Designing a minibinder against a DUF3455 domain

The target is a DUF3455 domain-containing protein from the Methylococcaceae, and the sequence used here may be just one domain of it. The binding site is built mostly of beta strands, with a few loop residues alongside.

Target sequence: MLRMLLLGTLLLAGTAFAECQGPAAIKPPVGHEAFGAAHAQGEQIYQCTFSQGQYAWQYLAPEAVLRNNQGQVIGKHFAGPTWEAADGSKVTGKVLEKLDVSPDTSVPWLLLEAVGHEGKGLLAQTRFITRIKTVGGLPPVSGCNSNHLGSEKRVAYTADYVFFKAR

The starting design is an 80-residue minibinder: EVADLFYDYALKKAPGQAMYKRDGDYLYVVFTFPKDPSKMKSKYAYQLVVFKNGEVVSSEPISKEEYKRYLGENFEYVPQ

In silico complex, binder last:
Amino acid sequence: MLRMLLLGTLLLAGTAFAECQGPAAIKPPVGHEAFGAAHAQGEQIYQCTFSQGQYAWQYLAPEAVLRNNQGQVIGKHFAGPTWEAADGSKVTGKVLEKLDVSPDTSVPWLLLEAVGHEGKGLLAQTRFITRIKTVGGLPPVSGCNSNHLGSEKRVAYTADYVFFKAR
Amino acid sequence: EVADLFYDYALKKAPGQAMYKRDGDYLYVVFTFPKDPSKMKSKYAYQLVVFKNGEVVSSEPISKEEYKRYLGENFEYVPQ
């Protein structure tokens, strides 16, 4: 009676309550581990487009410098989306999951899957990437109309990127 | 479908956007990418790629002026 009730009670109360809530939605699959991280500082680039009868700022690409905790440049981030390390190795990602942590102020946190690699350096082992701790980067709220088709707007953002490999 | 074609193409380039329009058996994709993806502030290039039944039947560069004309048409955008 005793051991079964205690096990049942433990299963009931604590573990089911909060599991799907915070950053857990942005974790890579089990069997992966972090091997690198970078602080990104730069811009999200939007272009004024016309689609389905509406003018909108459409996301074009990022452009950011990647820094370590000491503030030293260790890479760059650009269209693809692509990350490039100082050794010239590159990884291209594809978004799998988004989490709107602060949707009124900041771009979502992301889980990305690596879908392309270039070079044999550090990033060649990348299987997943997370974007977390995002600040800014949201599209402009106005200024895209028929007089502005094809114009670009650059919006400042920062974020942390974490790179994961198979364990 | 169109997203898959975008990502297949992206492995050869570092694309920023793709927009597309279907016409019968043909899929017209205007592909936007940096000329030098390694450089910050790289100028963009534009490619018109035509697919039929999932295969490329035409691929040619287009000017920024041609691209701007396509922006004014009712194209759809590949989600990123």
């Amino acid at each position: 009676m005793l051991r079964m009730l205690l096990l049942g009670t433990l299963l009931l109360a604590g573990t089911a309550f909060a599991e799907c809530q915070g950053p857990a939605a942005i974790k890579p699959p089990v069997g992966h581990e972090a091997f690198g991280a970078a602080h990104a500082q730069g811009e999200q680039i939007y272009q004024c487009t016309f689609s389905q009868g509406q003018y909108a700022w459409q996301y074009l690409a990022p452009e950011a410098v990647l820094r370590n905790n000491q503030g030293q440049v260790i890479g760059k981030h650009f269209a693809g989306p692509t990350w490039e390390a100082a050794d010239g190795s590159k990884v291209t990602g594809k978004v799998l999951e988004k989490l709107d942590v602060s949707p009124d102020t900041s771009v979502p946190w992301l889980l990305l899957e690596a879908v392309g690699h270039e070079g044999k350096g550090l990033l060649a082992q990348t299987r997943f990437i997370t974007r977390i701790k995002t600040v800014g980067g949201l599209p402009p709220v106005s200024g895209c109309n028929s007089n502005h088709l094809g114009s670009e707007k650059r919006v400042a953002y920062t974020a942390d990127y974490v790179f994961f490999k198979a364990r | 479908e169109v997203a898959d074609l975008f990502y297949d193409y992206a492995l050869k380039k570092a694309p920023g956007q793709a927009m597309y329009k279907r016409d019968g058996d043909y899929l017209y994709v205007v592909f936007t990418f940096p000329k030098d993806p390694s450089k910050m502030k790289s100028k963009y290039a534009y490619q018109l790629v035509v697919f039929k039944n999932g295969e490329v039947v035409s691929s040619e560069p287009i000017s920024k002026e041609e691209y701007k004309r396509y922006l004014g048409e009712n194209f759809e955008y590949v989600p990123q």

At the outset, binder L71 and Y77 rest on target T49, binder Q17 and Y44 on target L60, and binder P34 and P37 on target A79 and F78, respectively. Binder M40 and K41 meet target E63.

All structures and changes in binding described here come from prediction, and none has been measured. Each mutant is compared with the working design, the best one so far, and its mutations are kept only if it does better.

We begin with L71E/N74L, which is a poorer predicted binder. In the starting design, binder L71 packs on target T49, and binder N74 hydrogen-bonds to the backbone of target Q52 and G53. The mutant cannot be placed on the target with confidence. Putting a charge at a packed position could be costly, as could losing the asparagine amide, but the two effects cannot be separated.

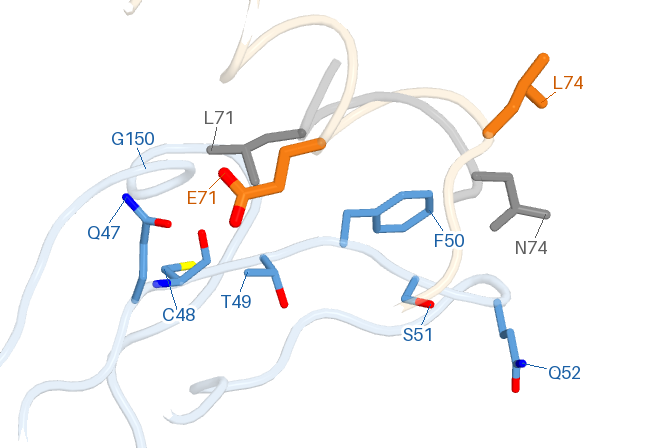
L71E/N74L laid onto the earlier pose near target T49, S51 and Q52, with old side chains gray, new ones orange and target residues blue. The close-ups each come from a single predicted structure, whose polar contacts are dashed; a bond that most other predictions lack is treated as absent in the text.

P37A is disfavored by the calculation. The binder's proline lies against target F78, and with alanine no reliable pose emerges. Proline both stiffens a loop and offers a ring that sits well on aromatic side chains, so either property may be missed.

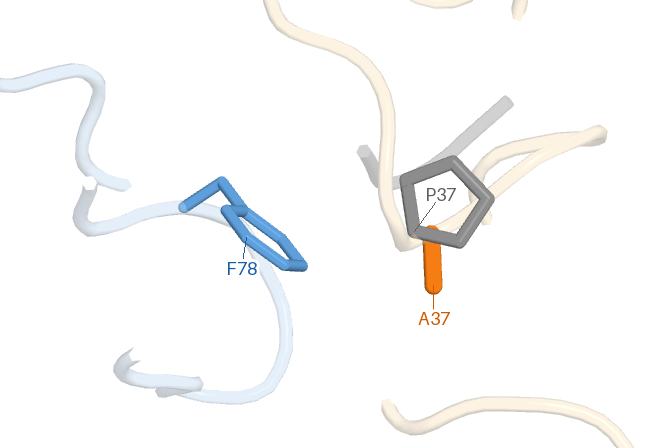
P37A beside target F78.

K41R leaves predicted binding about the same. Like the lysine, the arginine forms a salt bridge with target E43 and a backbone hydrogen bond to target E63. It also packs on target R154, and binder L11 picks up target G116. The positive charge remains close to that of R154, however, and the added packing brings no evident benefit.

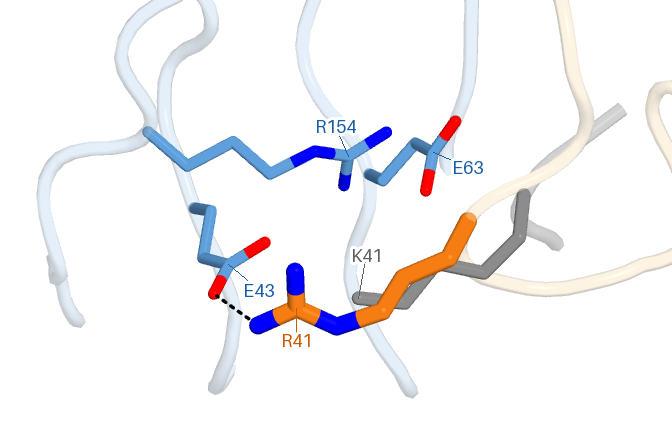
K41R with target E43, E63 and R154.

The pair L71V/E76K is predicted to impair binding. Valine shortens the binder side chain that rests on target T49 and is less suited to a helix than leucine. Lysine reverses the charge of binder E76, which only grazes target S51 and Q52. The mutant's placement is uncertain, and either mutation could be responsible.

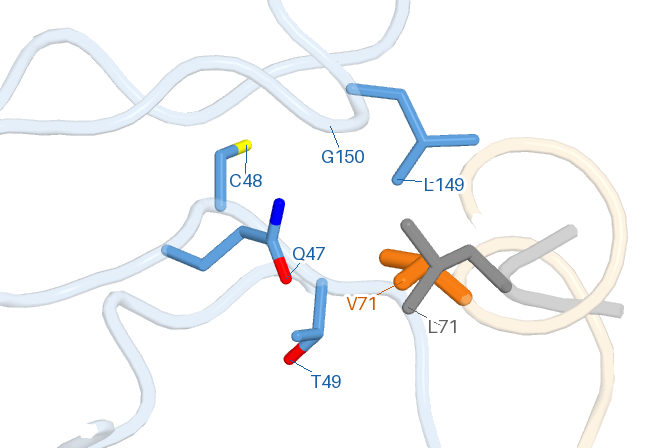
L71V near target Q47, T49 and L149.

With E73T, the design is a poorer predicted binder and has no dependable pose. Binder E73 makes only glancing contact with target F50, so the contacts do not explain the result. A beta-branched residue might disturb the loop following the binder's second helix.

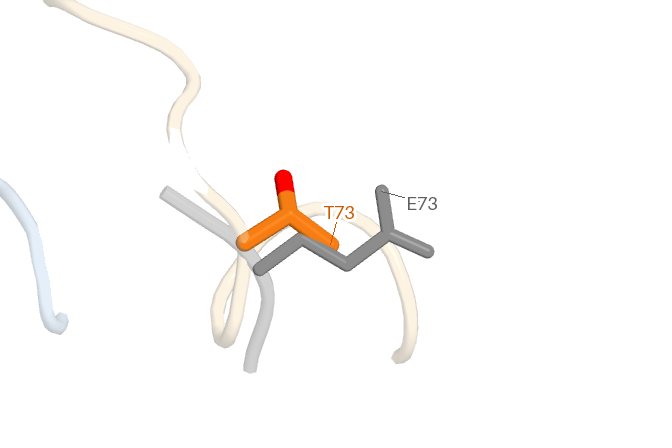
E73T, with no target residue near enough to be drawn.

Y44F/F75S makes little difference to predicted binding. Binder F44 keeps the tyrosine's packing on target L60 and also touches target I45 and E152. Binder S75 retains the hydrogen bond to target S51, which uses the binder's backbone and so needs no particular side chain. In this combination, both the hydroxyl at 44 and the ring at 75 seem dispensable.

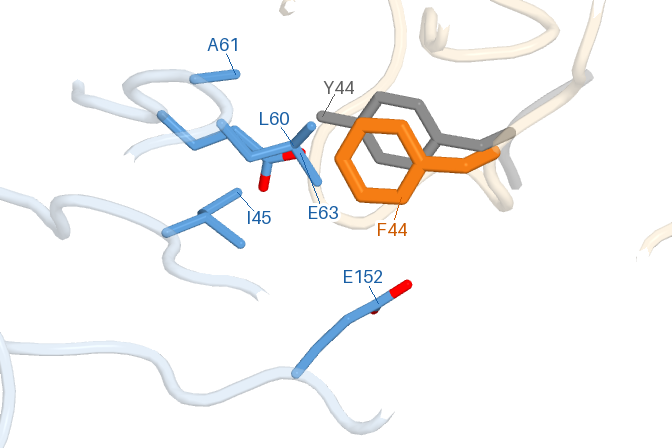
Y44F among target I45, L60 and E152.

K68F is predicted to stabilize the complex. The lysine, on the binder's second helix, has no lasting contact with the target, whereas phenylalanine packs on target Q47, T49, L149 and G150. A hydrophobic side chain probably gains by covering this patch, without the cost of taking a charge out of water.

Other contacts shift as well. Binder D4 forms a salt bridge with target K94 as binder Y7 leaves it, binder A14 meets target A79, and binder Q17 packs on target Q58. Hydrogen bonds from binder Q17 to target Y59 and from binder Y67 to target Q47 are lost. K68F enters the working design.

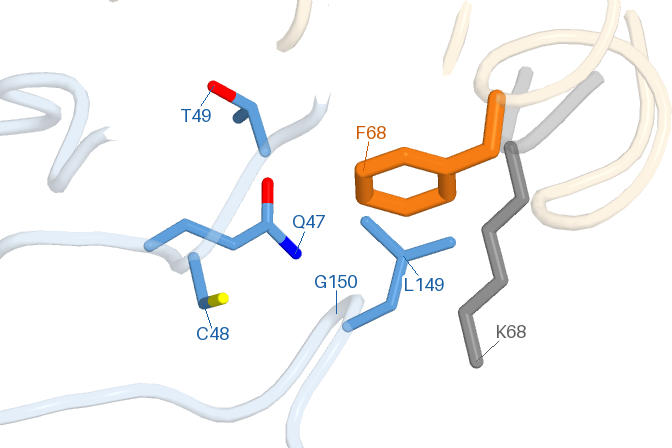
K68F with target Q47, T49, L149 and G150, the old binder laid onto the new pose.

A14F/Y44K is strongly disfavored by the calculation, which finds no convincing pose. The small binder A14, resting on target A79, becomes a bulky ring, while the ring of binder Y44, resting on target L60, becomes a flexible, charged chain. Crowding and the loss of hydrophobic packing are both plausible causes.

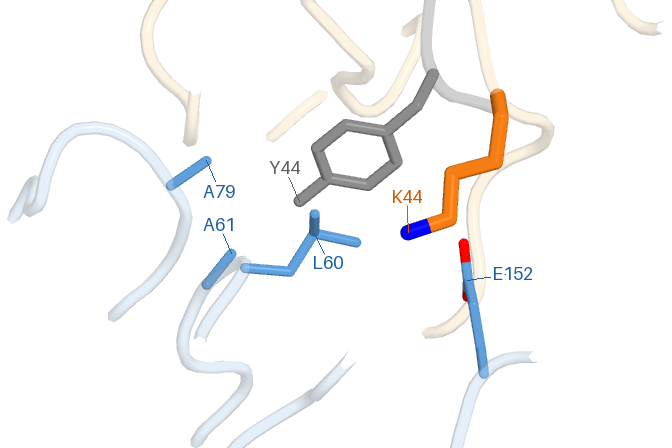
Y44K near target L60, A61 and E152.

P34S/F75Y is a far poorer predicted binder. Binder P34 packs on target A79, and binder F75 bonds through its backbone to target S51. Neither contact can be assessed in the mutant, whose position is unreliable. The earlier tolerance of serine at 75 casts suspicion on the loss of proline, although a tyrosine could cause trouble of its own.

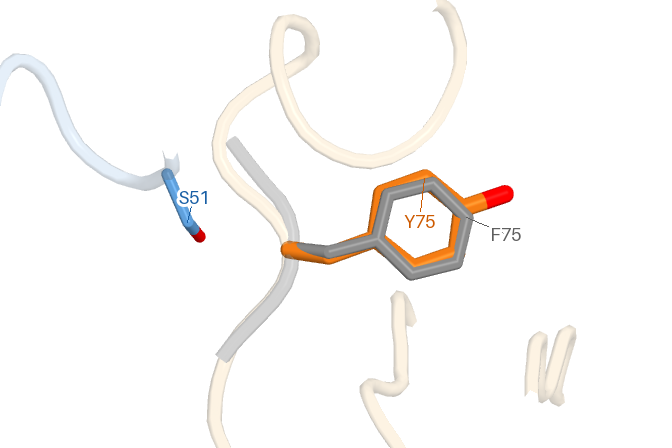
F75Y beside target S51, the mutant laid onto the earlier pose.

M40F is predicted to improve binding by a wide margin. In the working design, the methionine in this binder loop packs on target E63. Phenylalanine lies against target E63, A64 and K76, while binder T32 loses touch with target L60. Glutamate and lysine have nonpolar carbons beneath their charged tips, and a flat, rigid ring may cover these well. The working design now carries M40F and K68F.

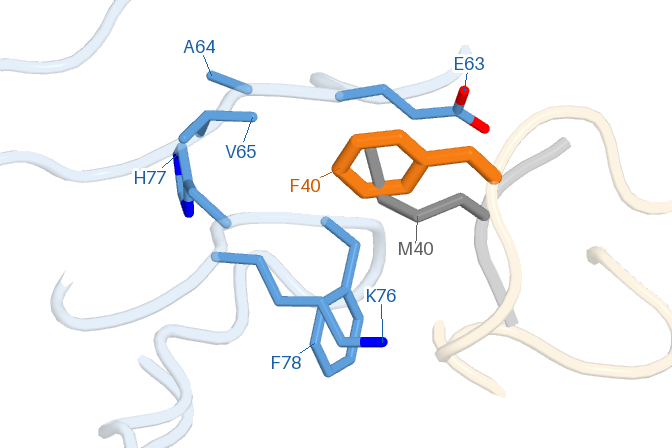
M40F with target E63, A64 and K76.

A14L is predicted to destabilize the complex. The binder's alanine touches target A79, but the larger leucine finds no stable contact at all. Binder Q17 gains packing and a hydrogen bond to the backbone at target L60, without making up the difference. Position 14 seems to suit a small side chain, which is also consistent with A14F/Y44K.

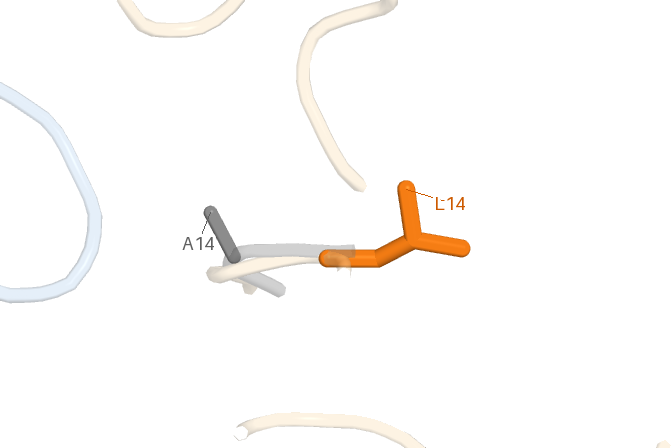
A14L, with the old binder laid onto the new pose and no target residue close enough to show.

For F68L, predicted binding is essentially unchanged. Leucine keeps the packing on target L149 and G150 but gives up target Q47 and T49, and the backbone hydrogen bond from binder F75 to target S51 disappears. The earlier gain at position 68 therefore probably reflects hydrophobic cover near L149 more than any need for an aromatic ring. Phenylalanine stays.

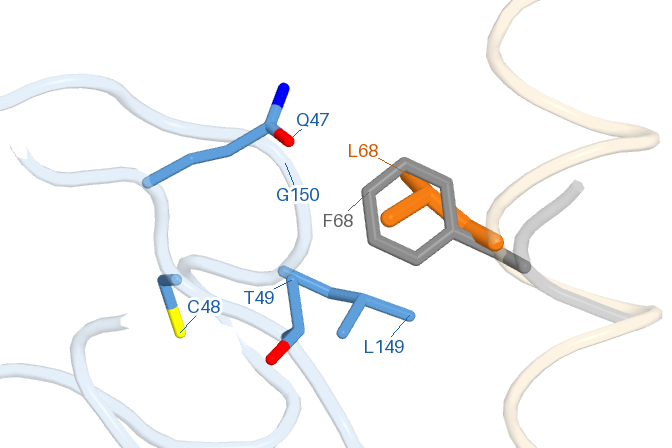
F68L with target Q47, T49, L149 and G150.

The calculation strongly favors M19F/G72A. Binder M19, on the first strand, only brushes target S51 and Q58, whereas F19 packs on target T49 and S51. Binder A72 rests on target F50, which the glycine scarcely reaches. Binder Q17 also gains hydrogen bonds to the backbone of target Q58 and Y59, along with packing on target L60.

The ring may fill space above small target side chains, and alanine may steady the binder's helix as well as adding a methyl contact. Neither mutation is tested alone, so the credit belongs to the pair, and both join the working design.

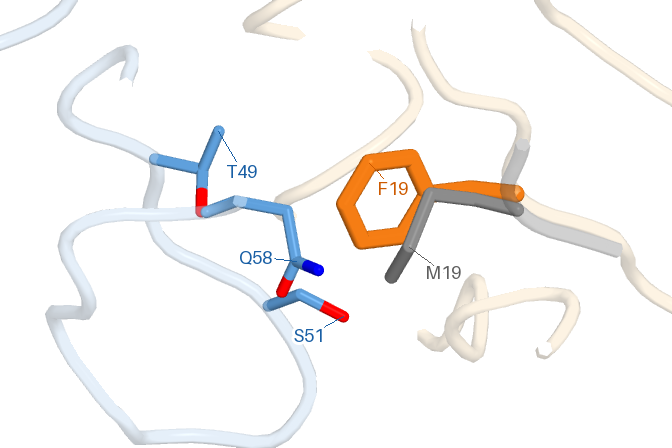
M19F with target T49, S51 and Q58.

The reversion F40M is predicted to impair binding. Here methionine touches the same target residues as phenylalanine, E63, A64 and K76, although binder S38 loses its packing on target F78. Reaching those residues is apparently not enough. The ring may fit them more closely or hold the binder loop in a better position.

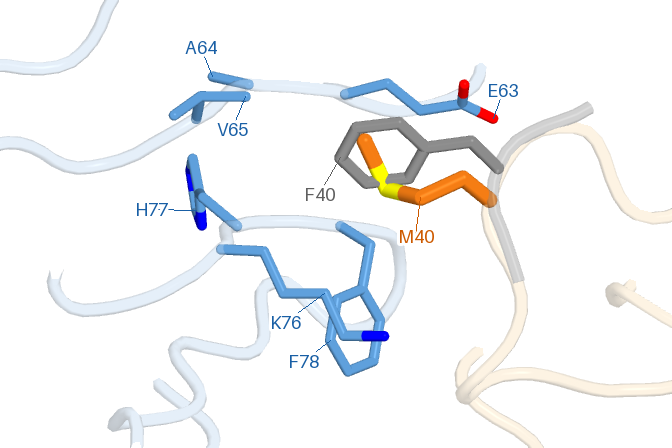
F40M with target E63, A64, K76 and F78.

Y46S is roughly neutral in the calculation. Binder Y46 hydrogen-bonds to target Q47, and serine makes no consistent contact. Binder K64 also loses its hydrogen bond and packing with target G150, and binder F68 comes off target T49. These contacts seem to contribute little overall, perhaps because water can replace the polar ones.

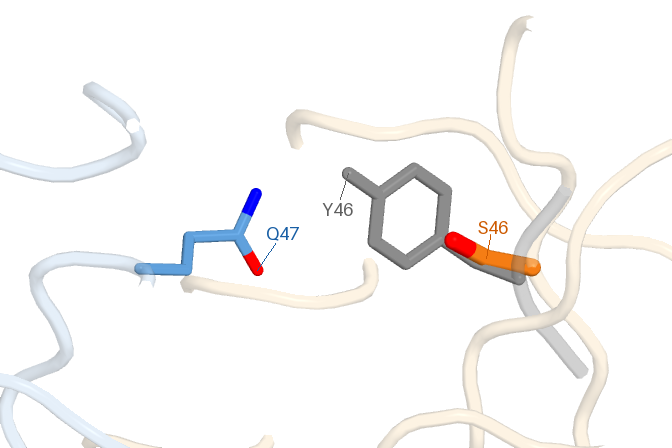
Y46S beside target Q47.

Y77H is neither a better nor a poorer predicted binder to any clear degree. Histidine, like the binder's tyrosine, packs on target Q58 and hydrogen-bonds to it. Either polar ring appears able to do this job.

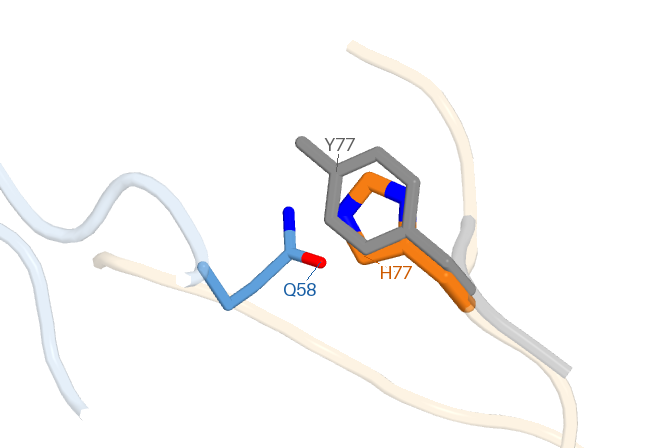
Y77H beside target Q58.

K41R, tried on the present working design, again has little effect on predicted binding. Both side chains leave the backbone hydrogen bond to target E63 intact, and neither forms the earlier salt bridge with target E43. Arginine packs on target R154 but brings like charges together, and these effects may cancel.

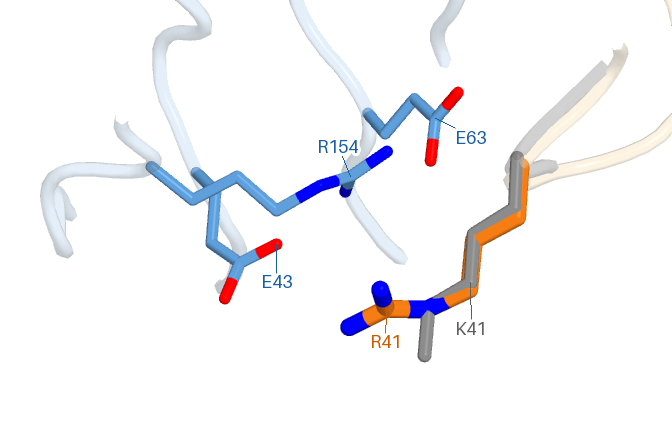
K41R with target E43, E63 and R154.

The best design overall carries M19F/M40F/K68F/G72A. It is a far better predicted binder than the starting design, and its interface is modelled with confidence.

Final sequence: EVADLFYDYALKKAPGQAFYKRDGDYLYVVFTFPKDPSKFKSKYAYQLVVFKNGEVVSSEPISKEEYFRYLAENFEYVPQ

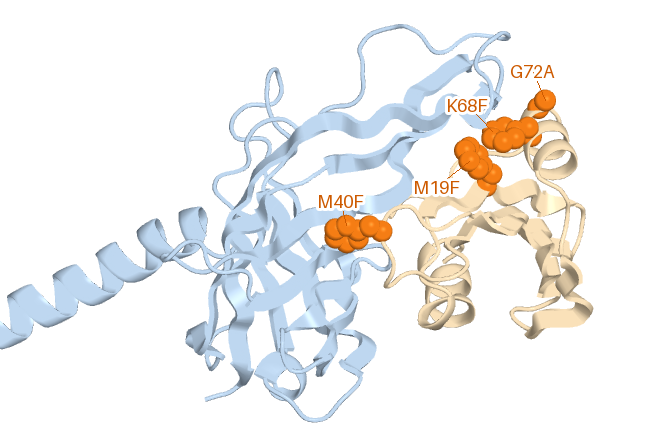
The final complex, with the target pale blue, the binder pale orange and the side chains of M19F/M40F/K68F/G72A as orange spheres.

For this target, the predictions favor hydrophobic side chains laid over a largely polar strand surface. Binder position 40 does best with phenylalanine against target E63, A64 and K76. Position 68 takes phenylalanine or leucine against target L149 and G150. Phenylalanine at 19 and alanine at 72 are favored together, covering target T49, F50 and S51.

Around these, the predictions support keeping a small residue at binder position 14 and proline at 37, facing target A79 and F78. With less certainty, since the evidence comes from paired mutations, they support proline at 34, an aromatic ring at 44 and leucine at 71. Binder Q17 and the backbone at 38, 41 and 75 supply hydrogen bonds in the final model, while positions 41, 46 and 77 tolerate the substitutions tried.

The changes to avoid, according to the calculation, are added bulk at 14, methionine at 40, alanine at 37 and threonine at 73. Placing a charge at the packed positions 44 and 71 is also suspect.